Student: The target is the glutaredoxin-like protein NrdH from Microbacterium: MSLPSHLTAPPSGDITVWTKPSCVQCTAVKRRLTEAGVPFTERDLTAEEHESDLEYFRKLGYRSAPITAHGAVAVPGFVPAEIDRIIAAWRAEKDAEVGA

The starting antibody Fv is: VH: EVQLQQSGPELVQPGASVKISCKTSGYTFTDYTMHWVKQSHGKSLEWIGGINPKKGIASYKQSFKDKATLTVDKSSSTAYMELNSLTSEDSAVYYCATTNLQYWGQGTLVTVSA VL: DILLTQSPAILSVSPGERVSFSCRASQSVGNKLHWFQQRINGSPRLLIEYARLHPSGIPSRFSGSGSGTDFTLTINSVESEDIADYYCQQSKEYPLTFGSGTKLEIK

Here is the predicted structure of the unmutated complex.
């Protein structure tokens, strides 16, 4: 289930959602993140400028949008429990940055 | 789960009209264009048109502009296609499909009897 | 209208063989070329979208390649359940158009 650690962008602890046009599962992922108050960057996996990212994911066995990535962790599809784990990990990271 | 359930087969006489329904569930009906596709027996697929369910605005392939009318009912999440002035050339299976043709109905067979 | 030409009309192969389907567009469609499978008495099933991307649940033996006007669908190792008609479809512009199809037969 884990993707390899290196993603193209963003390189930080921010969340990226790789999407495609007219995608029901992509909308579901974005809605869950938005309702949790978690920011993310959206990138179109079908855009020509992201062809190297698509090939990268395909080599790793991830060939379908959406892909939700945070650091070394990525989730293909809409799997609520896995998206919630990404949300929890992001929050824990942000809490540690504030100096709890 | 996304589901598109079409109305049942139609056996009709030449000159009649038929209205096919496509009831949807499992996604936000108004967010995605509903497309309609014709397939005559043993032949390829032919796009008829698509309708934006939010605005109720349809686009048609030119050859179908006087044949087909696309409508929606937002309250029931149902799309409709009406075919008028039927001839034997209209005998085909008709599909509804949405989300860039990812999800398809089961098809509705229309047979125009001689 | 954008014409999609598929060749050959029929492919006949043995199980386990690699097979490729060709689709040529009359003008560039970029990567807006999609592939469908249709088994007998079934609805079309989206196999490949945007030339190379898989919808969820599509077996990894299917792959797509190409851009612009020349596109290929490949089945890495054909299985008996792959007996079907295969169509390409473009979404660059309305009207949406489909190729005439290639029938896959298994010996």
């Amino acid at each position: 289930m884990s993707l390899p650690s290196h993603l193209t962008a963003p390189p930080s602890g921010d969340i990226t959602v790789w999407t495609k046009p007219s995608c029901v599962q992509c909308t579901a992922v974005k809605r869950r993140l938005t309702e949790a108050g978690v920011p993310f960057t959206e990138r179109d996996l079908t855009a020509e400028e992201h062809e190297s990212d698509l090939e990268y994911f395909r080599k790793l066995g991830y060939r379908s949008a959406p892909i939700t990535a945070h650091g070394a962790v990525a989730v293909p599809g809409f799997v609520p429990a896995e998206i919630d784990r990404i949300i929890a990990a992001w929050r824990a990271e942000k809490d540690a940055e504030v100096g709890a | 789960e996304v589901q598109l359930q079409q109305s049942g087969p139609e056996l009709v006489q030449p000159g009649a009209s038929v209205k096919i329904s496509c009831k949807t569930s499992g996604y936000t009906f108004t967010d995605y264009t509903m497309h309609w596709v014709k397939q005559s027996h043993g032949k390829s697929l032919e796009w008829i048109g698509g309708i934006n369910p939010k605005k109720g605005i349809a686009s048609y392939k030119q050859s179908f502009k006087d044949k087909a009318t696309l409508t929606v009912d937002k309250s029931s999440s149902t799309a409709y296609m009406e075919l008028n002035s039927l001839t034997s050339e209209d005998s085909a299976v008709y599909y509804c499909a949405t989300t860039n043709l990812q999800y398809w109905g089961q098809g509705t067979l229309v047979t125009v009897s001689a | 209208d954008i014409l999609l030409t598929q060749s050959p009309a029929i492919l006949s192969v043995s199980p386990g063989e690699r097979v490729s389907f060709s689709c040529r567009a009359s003008q560039s469609v970029g990567n807006k070329l999609h592939w469908f499978q249709q088994r007998i008495n079934g609805s079309p099933r989206l196999l490949i979208e945007y030339a190379r991307l898989h919808p969820s649940g599509i077996p990894s033996r299917f792959s797509g390649s190409g851009s612009g006007t020349d596109f290929t669908l490949t089945i890495n190792s054909v299985e008996s359940e792959d007996i079907a008609d295969y169509y390409c479809q473009q979404s660059k512009e309305y009207p949406l158009t489909f190729g005439s199809g290639t029938k896959l037969e298994i010996k």

Where do they meet?

Tutor: Numbering each chain sequentially, the site spans target loop residues K20–C23, L45, T46 and R63–A65, plus helical V24, Q25, T27, E51, L54, E55 and R58. All structures and binding effects here are computed estimates, untested by experiment.

Student: The first step combines heavy-chain T28N and Y32R with light-chain Y50F and S56T. T28 grazes target R31, Y32 packs on S22 and V24 and hydrogen-bonds to T27, Y50 rests on P21 and T46, and S56 brushes S64. Would the variant lose grip?

Tutor: Yes, its predicted grip loosens greatly. No reliable pose emerges, and no single change can be blamed.

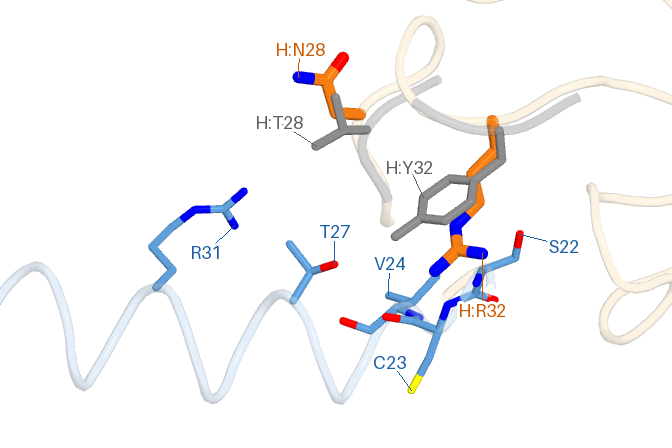
Heavy-chain Y32R and T28N overlaid on the earlier pose near target V24, T27 and R31, with old side chains gray, new ones orange and target residues blue. Each close-up shows one of several predicted models, with close polar atoms joined by dashes; the description keeps to bonds found in a majority of the models.

Student: Does light-chain Y50H alone, over target P21 and T46, bind more tightly or loosely than the current lead?

Tutor: Far more loosely, the prediction says, with no dependable pose. Histidine may be too small and polar for that patch.

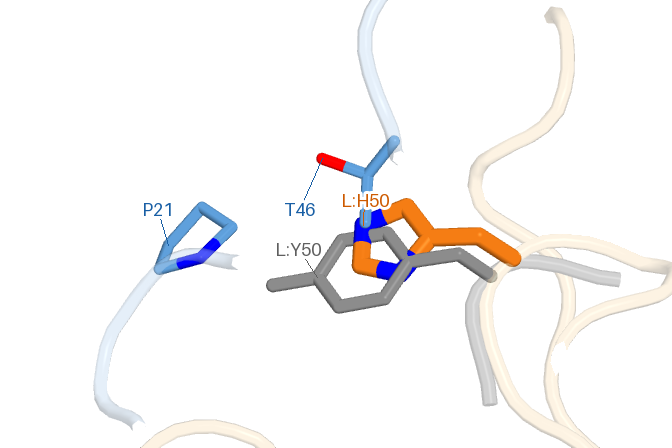
Light-chain Y50H beside target P21 and T46.

Student: Light-chain P55 skims target K20 and S64. Is P55F worth pursuing?

Tutor: Yes, it is predicted to bind better and becomes the current lead. F55 also only skims them. Heavy-chain Q102 gains a hydrogen bond to target S22's backbone, while light-chain H54 loses one to S64. Perhaps removing proline lets the loop resettle.

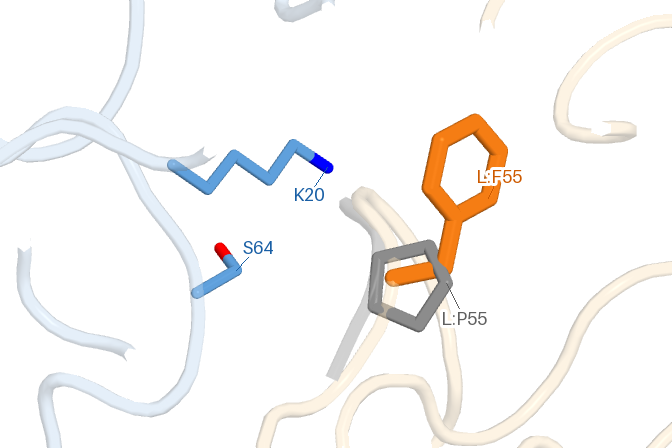
Light-chain P55F beside target K20 and S64.

Student: Next come heavy-chain Y32R and light-chain E49L. Y32 contacts target S22, V24 and T27; E49 salt-bridges K20. Improvement or liability?

Tutor: A large predicted liability, leaving no credible pose. Losing either the ring or the charge pair could be responsible.

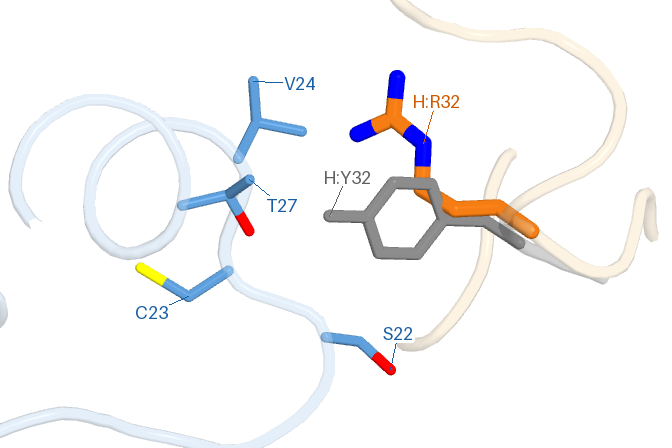
Heavy-chain Y32R overlaid on the earlier pose near target S22, V24 and T27.

Student: Heavy-chain T99 grazes target S22 and V24; light-chain H54 packs on R63 and hydrogen-bonds to it, backbone to backbone. Would T99A with H54S mature affinity?

Tutor: Yes, computed affinity rises, and both carry forward. A99 grazes only S22, and S54 keeps both R63 contacts. Smaller side chains may ease the fit, though the contacts don't explain the gain.

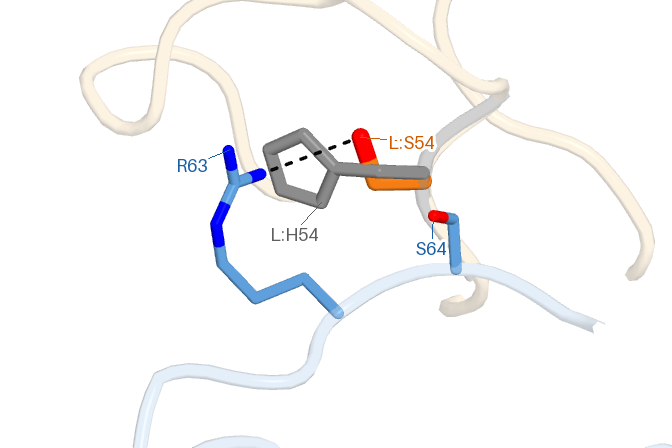
Light-chain H54S beside target R63 and S64.

Student: Heavy-chain Q102 hydrogen-bonds to target S22's backbone, and light-chain S54 holds R63. Would Q102E with S54F loosen the grip?

Tutor: Yes, sharply, as modeled. E102 salt-bridges target K20 and F54 keeps the R63 contacts, but light-chain S60 loses its packing on R63. The ring may crowd that corner.

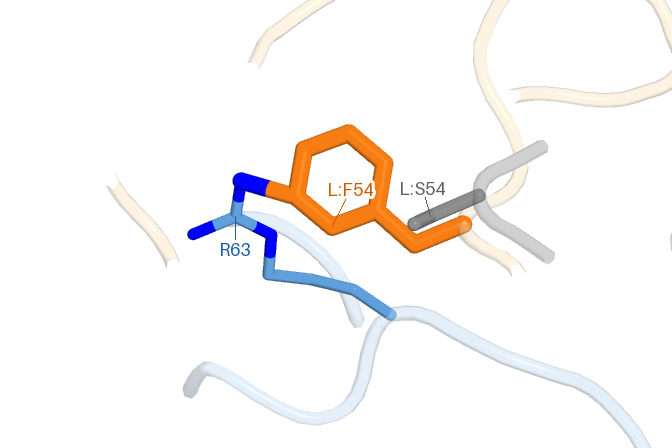
Light-chain S54F beside target R63.

Student: Heavy-chain Y32 covers target S22 and V24, and light-chain Y50 covers P21 and T46. Is binding tighter or looser with Y32K and Y50M?

Tutor: Much looser in the prediction, which finds no convincing pose. Flexible chains probably substitute poorly for flat rings, though either change could dominate.

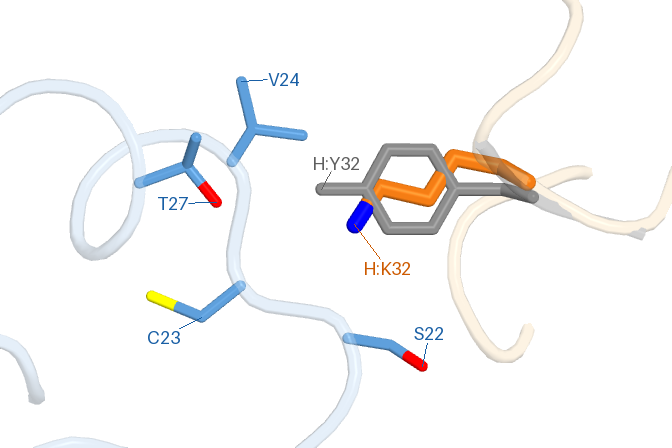
Heavy-chain Y32K overlaid on the earlier pose near target S22 and V24.

Student: Is heavy-chain Q102E worth pursuing alone, where glutamine bonds to target S22's backbone?

Tutor: No, it is expected to bind worse. The new salt bridge with target K20 apparently doesn't repay the lost hydrogen bond. The drop is smaller than with light-chain S54F included, suggesting that change has its own cost.

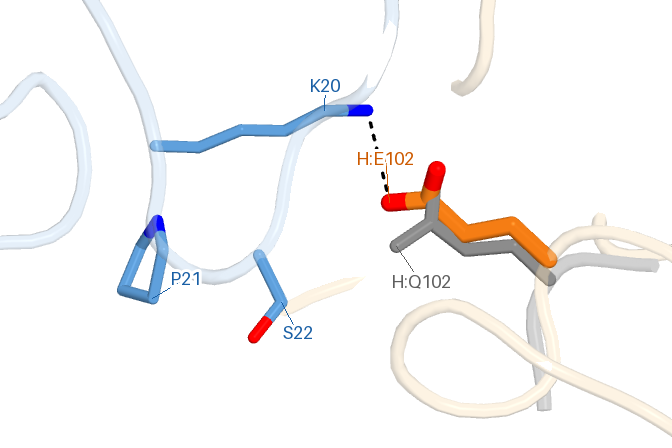
Heavy-chain Q102E beside target K20, P21 and S22.

Student: Now heavy-chain Y32F and Q102E join light-chain Y50W and F55A. Y32 packs on target S22 and V24, Q102 bonds to S22, Y50 covers P21 and T46, and F55 skims K20 and S64. Help or liability?

Tutor: Predicted binding improves, and all four enter the current lead. F32 adds packing on target C23, W50 keeps P21 and T46, E102 bridges K20, and A55 only brushes S64. Heavy-chain N100 loses its bond and packing with S22. Better ring packing is plausible, but no change earns individual credit, and Q102E hurts when made alone.

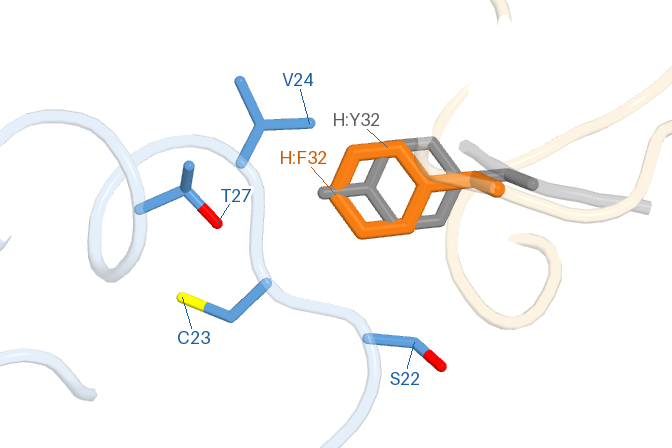
Heavy-chain Y32F beside target S22, C23 and V24.

Student: Heavy-chain F32 packs on target S22, C23 and V24, while N100 just reaches S22. Would F32R with N100D mature affinity?

Tutor: No, computed affinity erodes badly. R32 hydrogen-bonds to target T27 and the C23 backbone, D100 bonds to S22, and both pack on S22. These polar contacts seemingly can't replace a ring against V24.

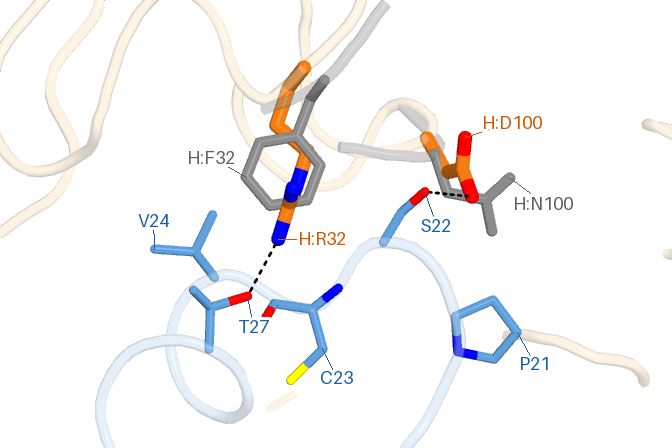
Heavy-chain F32R and N100D beside target S22, C23, V24 and T27.

Student: Heavy-chain A99 grazes target S22 and V24, and N100 grazes S22. Would A99T with N100E cost grip?

Tutor: Yes, the modeled grip loosens. T99 still only grazes, E100 packs on S22, and light-chain R52 no longer sits near like-charged target R58. Those contacts don't explain the loss; an unpaired acid might.

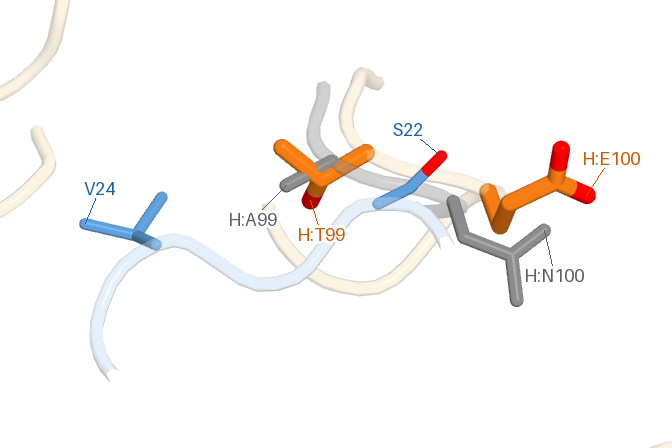
Heavy-chain A99T and N100E beside target S22 and V24.

Student: Take heavy-chain G26E and Y27H with light-chain S54L and S56T. G26 brushes target V24, Y27 packs on it, S54 holds R63, and S56 hydrogen-bonds to Q25. Tighter or looser?

Tutor: Far looser, by prediction. E26 makes no stable contact, and H27 packs on target R31 instead. L54 keeps R63, but T56 merely skims Q25, S64 and A65. Uncovering V24 and losing the Q25 bond may both matter.

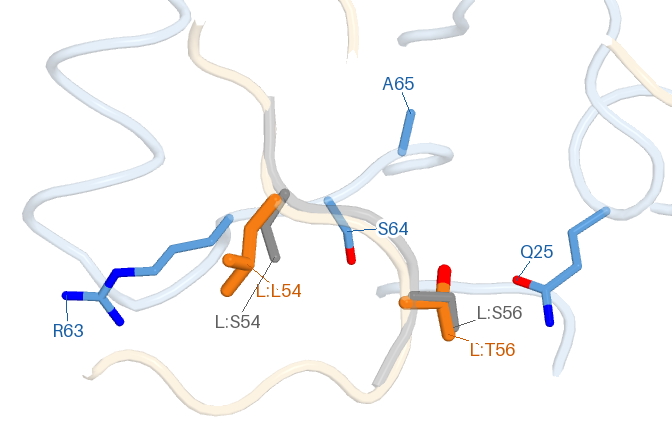
Light-chain S54L and S56T beside target Q25, R63, S64 and A65.

Student: Are heavy-chain G26N and F32I with light-chain L53I and S54T worth pursuing? G26 brushes target V24, F32 covers S22–V24, L53 packs on K20 and S64, and S54 holds R63.

Tutor: No, predicted binding is much worse. N26 still brushes V24, I32 only grazes S22 and V24, and I53 shifts to target L45, T46 and L54. T54 adds a hydrogen bond to R63, apparently too little to offset the disturbed packing.

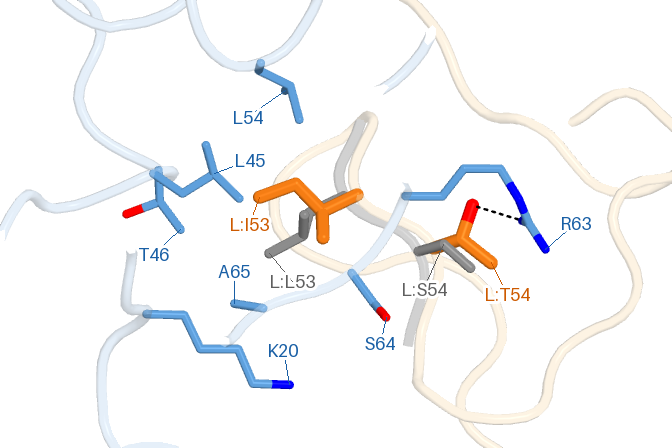
Light-chain L53I and S54T beside target K20, L45, T46, L54, R63 and S64.

Student: Heavy-chain E102 salt-bridges target K20, and Y103 packs on V24. Do E102T and Y103R improve binding?

Tutor: No, the pair is a major predicted liability. Neither new residue keeps a lasting target contact, so the lost charge pair and ring probably share the blame.

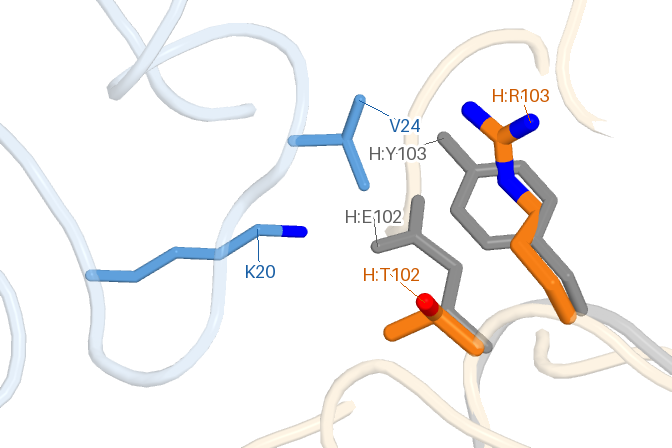
Heavy-chain E102T and Y103R beside target K20 and V24.

Student: Light-chain E49 packs on and salt-bridges target K20. Would E49K mature affinity?

Tutor: No, expected affinity falls steeply, and no trustworthy pose remains. Lysine presumably repels K20 where glutamate attracts it.

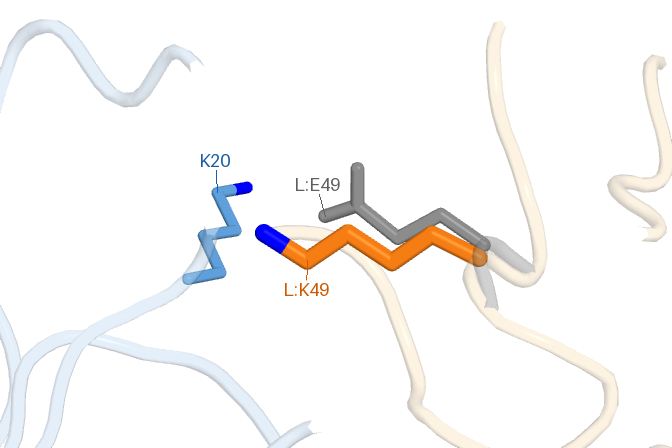
Light-chain E49K overlaid on the earlier pose near target K20.

Student: Which design is best overall?

Tutor: The one with heavy-chain Y32F, T99A and Q102E and light-chain Y50W, H54S and P55A. Its modeled interface is confident, and it is predicted to bind far better than the start: VH: EVQLQQSGPELVQPGASVKISCKTSGYTFTDFTMHWVKQSHGKSLEWIGGINPKKGIASYKQSFKDKATLTVDKSSSTAYMELNSLTSEDSAVYYCATANLEYWGQGTLVTVSA VL: DILLTQSPAILSVSPGERVSFSCRASQSVGNKLHWFQQRINGSPRLLIEWARLSASGIPSRFSGSGSGTDFTLTINSVESEDIADYYCQQSKEYPLTFGSGTKLEIK

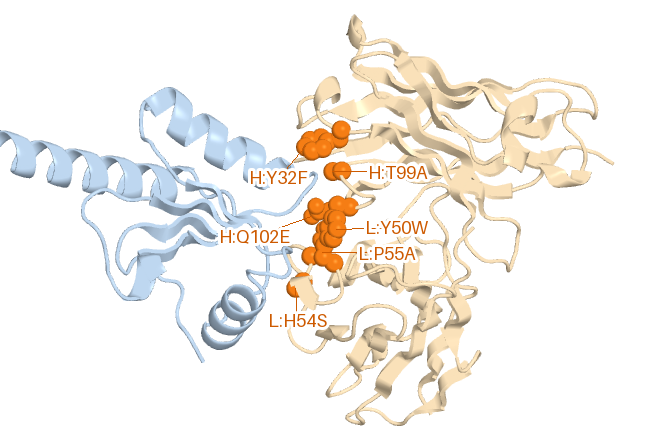
The final complex, target pale blue and binder pale orange, with side chains that differ from the start as orange spheres.

Student: What does this target want?

Tutor: The predictions favor aromatic rings at heavy-chain 27, 32 and 103 around target V24, and a large aromatic at light-chain 50 over P21 and T46. Target K20 wants an acid at light-chain 49, with light-chain L53 packed alongside; heavy-chain E102 is favored only in combination. Small serines suit light-chain 54, whose backbone holds target R63, and 56, which bonds to Q25. Light-chain R52 pairs with target E51 and E55 and N31 bonds to T46's backbone, though neither is varied.

The predictions disfavor a positive charge at light-chain 49 and histidine at 50. With less certainty, since the changes come in groups, they discourage non-aromatic residues at heavy-chain 32, acids at heavy-chain 100 and bulk at light-chain 54.